The target is chitooligosaccharide deacetylase from Neorhizobium galegae.

Target sequence: MKNLNIIDSVDVDAGADDPCVYLTFDDGPNPFCTPHILDVLAQHAVSATFFVIGANAEVHPGLVQRIVSEGHGVANHTMTHPDLATCSRPQVEREIDEANRAIISACPGASIRHIRAPYGKWTEEALVKSASLGLAPVHWSVDPRDWSCPGVDAIVDRVLAAAKPGSIVLLHEDGPPGAADPTKLPTLRDQTLAAISAIIKSLRSRGLTIRSLP

Starting minibinder: SRYGMTQEEEDELLFALFLRRIHMYLEAGGISDEAAFEMFEAQAEINKFSPEVKDRFAARLRAFLRDWRRRNQ

The predicted pose of the binder on its target:
């Protein structure tokens, strides 16, 4: 059986000078949440990784440019965020290829090194295609379920309860395409937005550095 | 809260984000007062604003919309 190298944490040597955690944001960019997240990250002088949906990158190329120019990672989250297990091989390949092309079209100098599957649902086809493009498949090790709107303190609590050196923290800045009532979707992530500064400060008080994925 | 913000400060931050979102919609082609208050009701429910806080923020939203429309007649 093949050994699948889906990354859910980053290996950190014991006693390392600079133990890191990795904040990651799925489903962007969008004109409300992405600028706020970038401003908060800049205020704290930290970098993160944005797993962007290709369709959103196509519509908001200036936000992709901001992510890259402000020192963050930009990464592939497929073109339309389908459940890849329901896709044929050609559909999987198009979803991944088109998302890369959308990101590069938005920002020709971007270096795309990571991919996260929608819903965390990998297929052999998606892994093979990712490898052919040099994309490291990423999962997560810390999931506060921010999308469920548990409250700002609950989001922070859940991150701090699980985070340790090498942790990959899953956060969201949008909902997937075709999600519920669009009048409610833009506000569903406001708890996440309100939590970021507290997450950063609390992780730093534990001696952890926050960086983009290597 | 446990992370350096009182409940009042957290509520204020969430409402400030909401107002920035409403302002963005007004700039982008408009939103009716009715739709803005529907969105506010949803935010108040999701974030569990107390009745007192909800009343205060509703009054502020009303004033915000009135002032924006006066300036953009």
């Amino acid at each position: 059986m093949k050994n699948l190298n889906i990354i859910d944490s980053v290996d950190v040597d014991a006693g390392a000078d600079d133990p890191c955690v990795y904040l990651t944001f799925d489903d962007g960019p969008n004109p409300f949440c992405t600028p706020h997240i970038l401003d908060v990250l800049a205020q704290h002088a930290v970098s993160a990784t944005f797993f962007v949906i290709g369709a959103n990158a196509e519509v908001h190329p200036g936000l992709v440019q901001r992510i890259v120019s402000e020192g963050h990672g930009v990464a592939n989250h497929t073109m339309t965020h389908p459940d890849l297990a329901t896709c044929s091989r050609p559909q999987v390949e198009r979803e991944i290829d088109e998302a890369n092309r959308a990101i590069i079209s938005a920002c020709p100098g971007a270096s795309i090194r990571h991919i996260r599957a929608p819903y965390g649902k990998w297929t052999e086809e998606a892994l093979v295609k990712s490898a052919s493009l040099g994309l490291a498949p990423v999962h997560w090790s810390v999931d506060p379920r921010d999308w469920s709107c548990p409250g700002v303190d609950a989001i922070v609590d859940r991150v701090l309860a699980a985070a340790k050196p090498g942790s990959i923290v899953l956060l969201h800045e949008d909902g997937p395409p075709g999600a519920a009532d669009p009048t409610k979707l833009p506000t569903l992530r406001d708890q996440t937005l309100a939590a970021i500064s507290a997450i950063i400060k609390s992780l730093r008080s534990r001696g952890l550095t926050i960086r983009s994925l290597p | 809260s446990r992370y350096g913000m009182t409940q009042e400060e957290e509520d204020e931050l969430l409402f400030a984000l909401f107002l920035r979102r409403i302002h963005m919609y007004l700039e982008a082609g408009g939103i009716s007062d009715e739709a803005a208050f529907e969105m506010f009701e949803a935010q108040a429910e999701i974030n569990k604003f107390s009745p007192e806080v909800k009343d205060r923020f509703a009054a502020r939203l009303r004033a915000f919309l009135r002032d924006w429309r006066r300036r953009n007649q």

All structures and outcomes here are computed predictions, not laboratory measurements.

## Candidate 1: L17K

For binding the target, L17K is predicted to be highly detrimental. In the binder's first helix, L17 rests against target F32, H36, D190 and L193, whereas the lysine variant cannot be placed reliably. A charge is probably costly in this largely hydrophobic site. The starting sequence remains the working design.

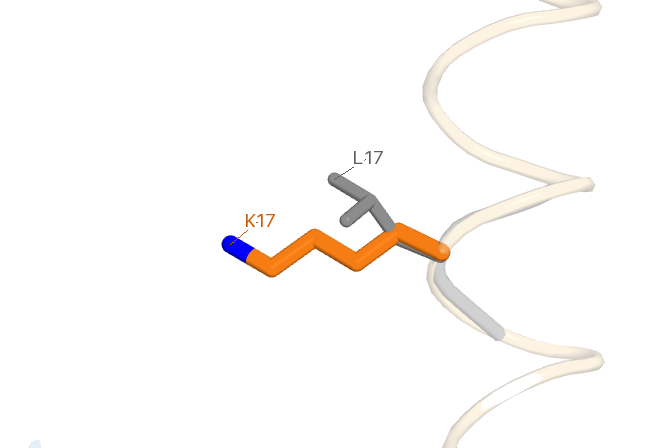
L17K, with the old binder overlaid on the new pose, the old side chain gray and the new orange; target residues, blue elsewhere, are too distant to draw. The close-ups each come from a single predicted structure, whose polar contacts are dashed; the text follows the consensus of the predictions, so the two can differ.

## Candidate 2: Y25N/N47Y

With Y25N/N47Y in place, the binder is predicted to underperform the working design. Beforehand, first-helix Y25 grazes target P186 and second-helix N47 hydrogen-bonds to target Q191; afterward, no dependable complex emerges. Losing that bond may matter, but the two effects cannot be separated, and both substitutions are dropped.

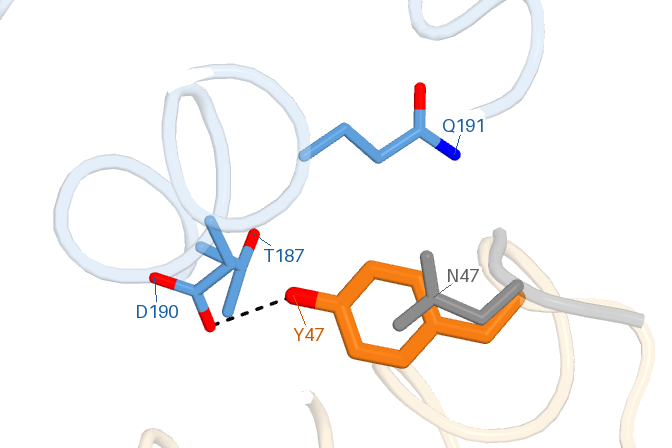
N47Y with target T187, D190 and Q191.

## Candidate 3: M39Q

The model estimates that M39Q boosts binding. In the second helix, methionine hardly reaches target T183, while glutamine hydrogen-bonds to its backbone and lies against T183 and K184. An amide plausibly suits this polar stretch of loop better. Binder Y3 also gains contact with target A198, and binder R20 bonds to the backbone of target F32. M39Q joins the working design.

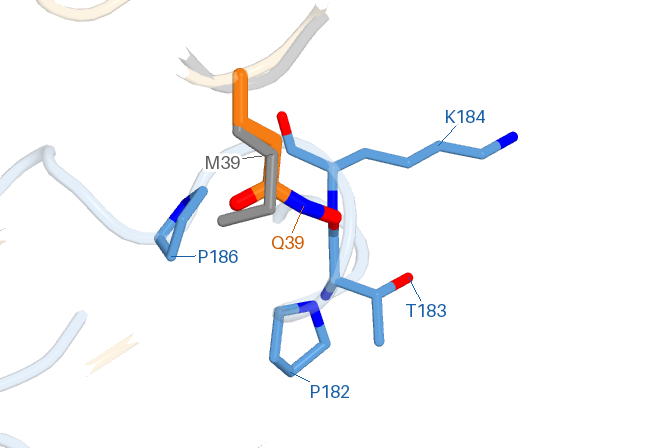
M39Q with target P182, T183, K184 and P186.

## Candidate 4: E10K/Y25F

Once E10K/Y25F is introduced, the modelled interaction weakens. In the first helix, K10 keeps contact with target V152 and replaces a like-charge pairing with target D153 by a salt bridge. However, binder Y25 now hydrogen-bonds to the backbone of target P182 and contacts P182 and T183, while phenylalanine, lacking the hydroxyl, meets target L185 instead. Binder Y3 also loses packing against target D153 and A198. These losses may together outweigh the salt bridge, and neither substitution is kept.

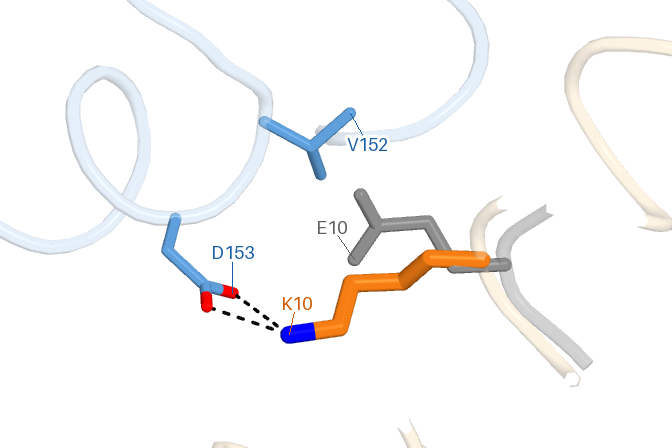
E10K with target V152 and D153.

## Candidate 5: Y25L

Predicted binding after Y25L remains comparable. Leucine gives up the bond to target P182 but contacts target F32 and T183, while binder A42 and I46 reach target P186. New packing may offset the missing bond, which appears dispensable. The working design retains Y25.

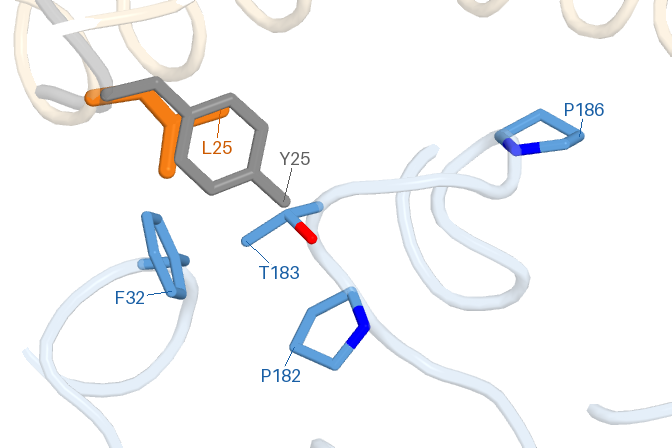
Y25L with target F32, P182, T183 and P186.

## Candidate 6: Q43R

In the computed complex, the Q43R variant binds more favorably than the working design. Second-helix Q43 touches target T187; arginine instead forms a salt bridge with target D190, bonds to the L185 backbone and lies along L185 and L188. Binder N47 also gains a hydrogen bond to target D190. A long, positive side chain seems well matched to this loop and its neighboring acid. Q43R is carried forward.

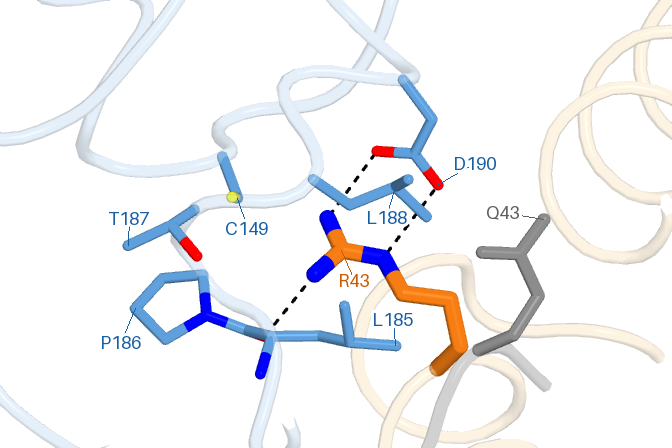
Q43R with target L185, T187, L188 and D190.

## Candidate 7: R21M

As far as predicted binding goes, R21M is neutral. At this first-helix position, both side chains rest on target F32 and L188, suggesting that arginine's hydrocarbon stem matters more here than its charge. The substitution is not adopted.

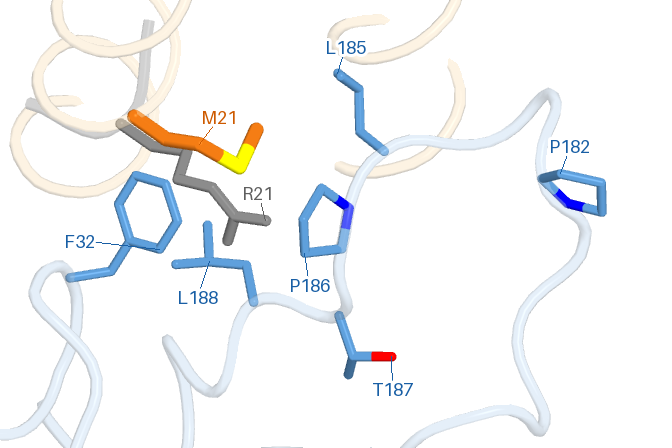
R21M with target F32, P186 and L188.

## Candidate 8: I46T

Carrying I46T, the binder is expected to fall slightly short of the working design. This second-helix position contacts target C149 either way, though the smaller, more polar threonine may cover it less well. The binder keeps I46.

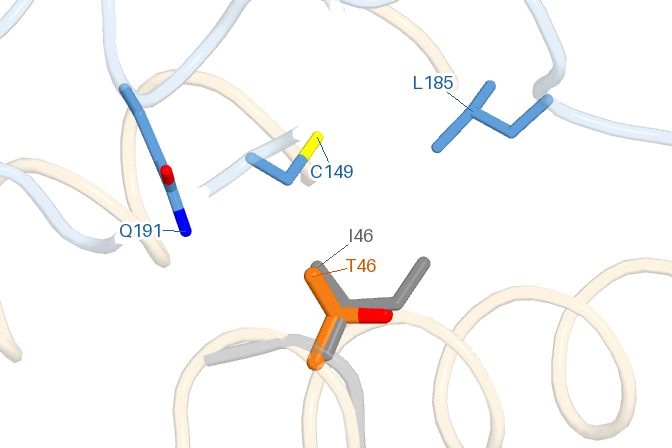
I46T with target C149, L185 and Q191.

## Candidate 9: E10Q/R43K

By the model's estimate, E10Q/R43K leaves binding essentially unchanged. Binder Q10 removes a like charge beside target D153 and hydrogen-bonds to it. Binder K43 preserves the salt bridge with target D190 but loses the bond to the L185 backbone. Target D190 also gains a salt bridge from binder R21 and loses its bond to binder N47. Gains and losses may cancel, and the pair is set aside.

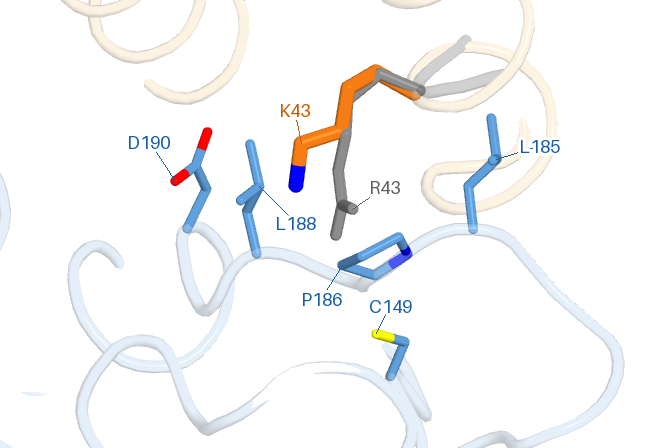
R43K with target L185, L188 and D190.

## Candidate 10: L17S

With L17S introduced, the predicted interaction probably weakens. Serine touches target L188 and D190 but lacks leucine's contacts with F32, H36 and L193, and binder M24 leaves target P31. As with lysine, a polar side chain seems poorly suited to this site, so L17 stays.

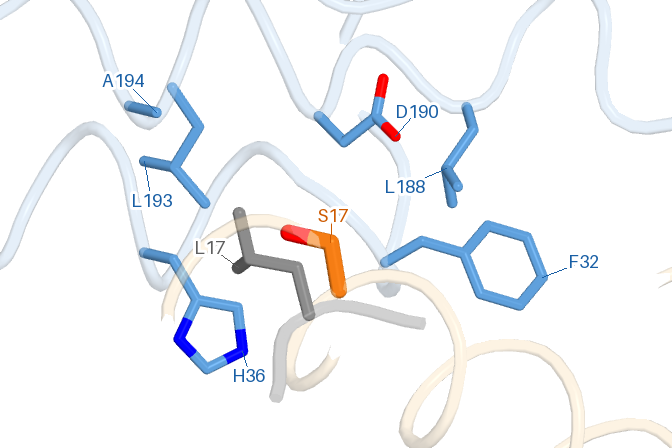
L17S with target F32, H36, L188, D190 and L193.

## Candidate 11: R2K

Computed binding stays about level after R2K. In the binder's opening loop, either residue makes a salt bridge with target D157 and bonds through its own backbone to target D153. Either positive side chain apparently serves, and the working design is unchanged.

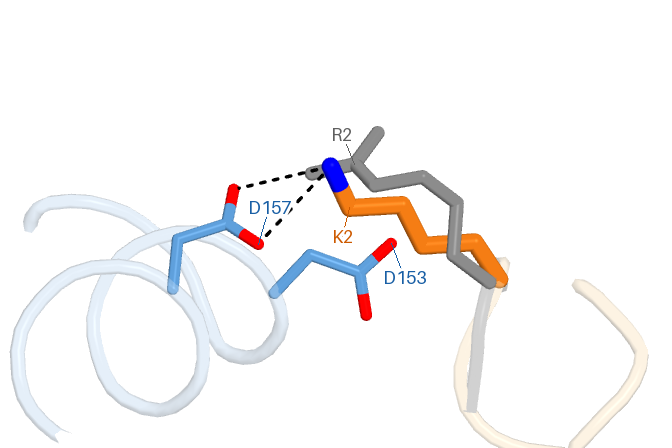
R2K with target D153 and D157.

## Candidate 12: R20A/R21Y

The R20A/R21Y variant is modelled to bind more favorably than the working design. In the first helix, A20 maintains contact with target F32 despite its small size. Binder Y21 preserves contact with target F32 and L188 and adds a hydrogen bond to the P186 backbone. A ring that packs while its hydroxyl bonds could offer more than methionine does, but R20A may also contribute. Both are adopted.

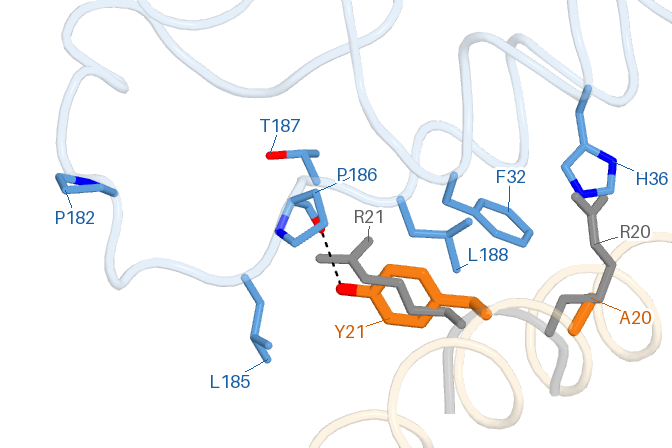
R20A/R21Y with target F32, H36, P186 and L188.

## Candidate 13: Y21M/N47L

Y21M/N47L is strongly detrimental to predicted binding. Binder M21 still meets target F32 and L188 but loses the bond to P186. Binder L47 touches target Q191 without asparagine's hydrogen bonds to D190 and Q191, and binder R43 slips off target L188. Methionine's earlier tolerance at position 21 casts suspicion on N47L, although that comparison is against arginine rather than tyrosine. Neither substitution is kept.

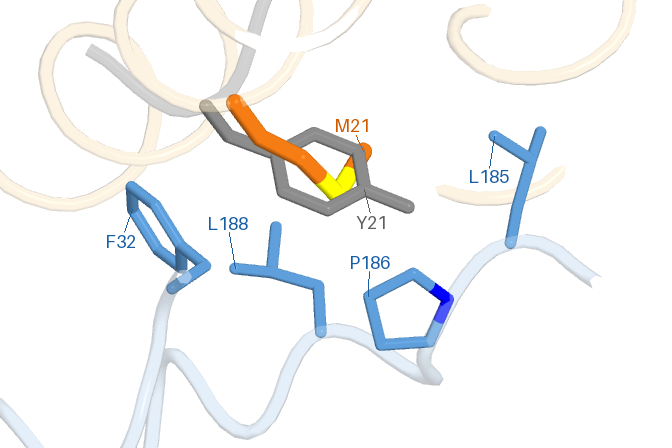
Y21M with target F32, L185, P186 and L188.

## Candidate 14: I46F

With I46F in place, the binder matches the working design in the predictions. Phenylalanine still contacts target C149, and its backbone bonds to target Q191, while binder R43 loses contact with target L188. Extra bulk brings no evident benefit, so I46 remains.

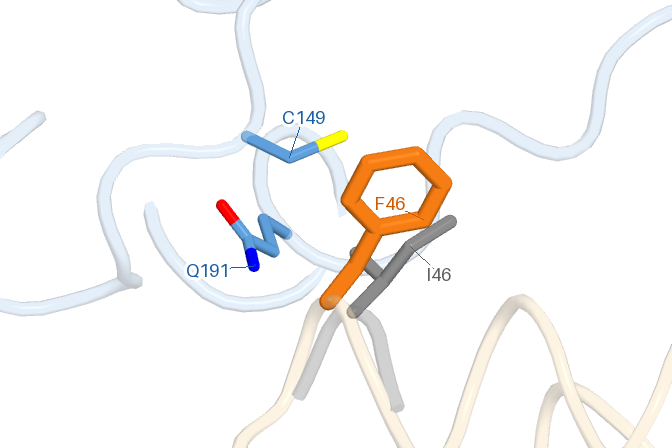
I46F with target C149 and Q191.

## Candidate 15: Y25L/G29Y

The model estimates that Y25L/G29Y strengthens binding. Binder L25 keeps the contacts that Y25 now makes with target L185 and P186. A turn further along the first helix, G29 has no stable contact, whereas tyrosine reaches those same target residues. Since Y25L alone is neutral in an earlier background, added nonpolar coverage by Y29 is the likelier cause, though the two may cooperate. Both are kept.

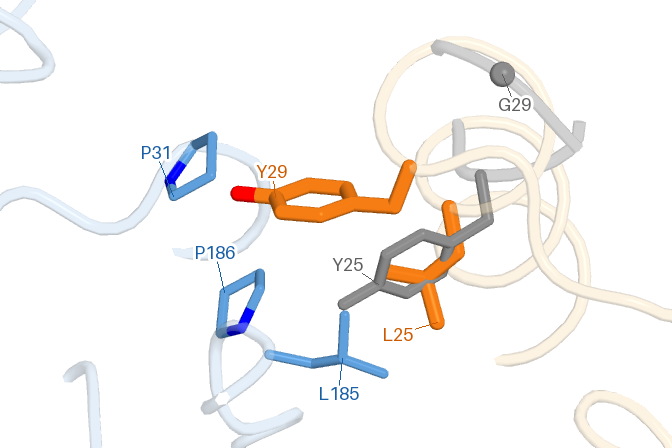
Y25L/G29Y with target P31, L185 and P186.

## The resulting design

The best design overall carries R20A/R21Y/Y25L/G29Y/M39Q/Q43R. Its interface is confidently modelled, and it is predicted to bind far better than the start.

Final sequence: SRYGMTQEEEDELLFALFLAYIHMLLEAYGISDEAAFEQFEARAEINKFSPEVKDRFAARLRAFLRDWRRRNQ

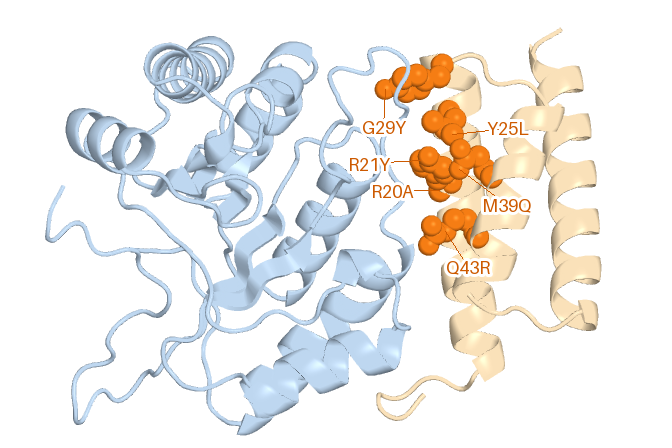
The final complex, with the target pale blue, the binder pale orange and the substituted side chains as orange spheres.

## What this target wants

The predictions favor a hydrophobic center, with binder L17 against target H36 and L193, and binder A20, Y21 and M24 around target F32. Beside it, they favor covering target L185 and P186, as binder L25 and Y29 do, with Y21 bonding to that loop's backbone. Glutamine at binder position 39 helps when introduced, although its contacts do not persist in the final model.

Around target D190 and Q191, the preferred binder residues are a long, positive side chain at 43 and a hydrogen-bonding asparagine at 47. Isoleucine or phenylalanine at binder position 46 suits target C149. Binder R2 and Y3 engage target D153 and D157, with lysine an acceptable alternative at 2.

The predictions argue against lysine, and probably serine, at binder position 17, and mildly against threonine at 46. Replacing binder N47 looks risky, though it is only tested alongside other substitutions. Removing the like charge between binder E10 and target D153 gives no net gain in either pairing tried.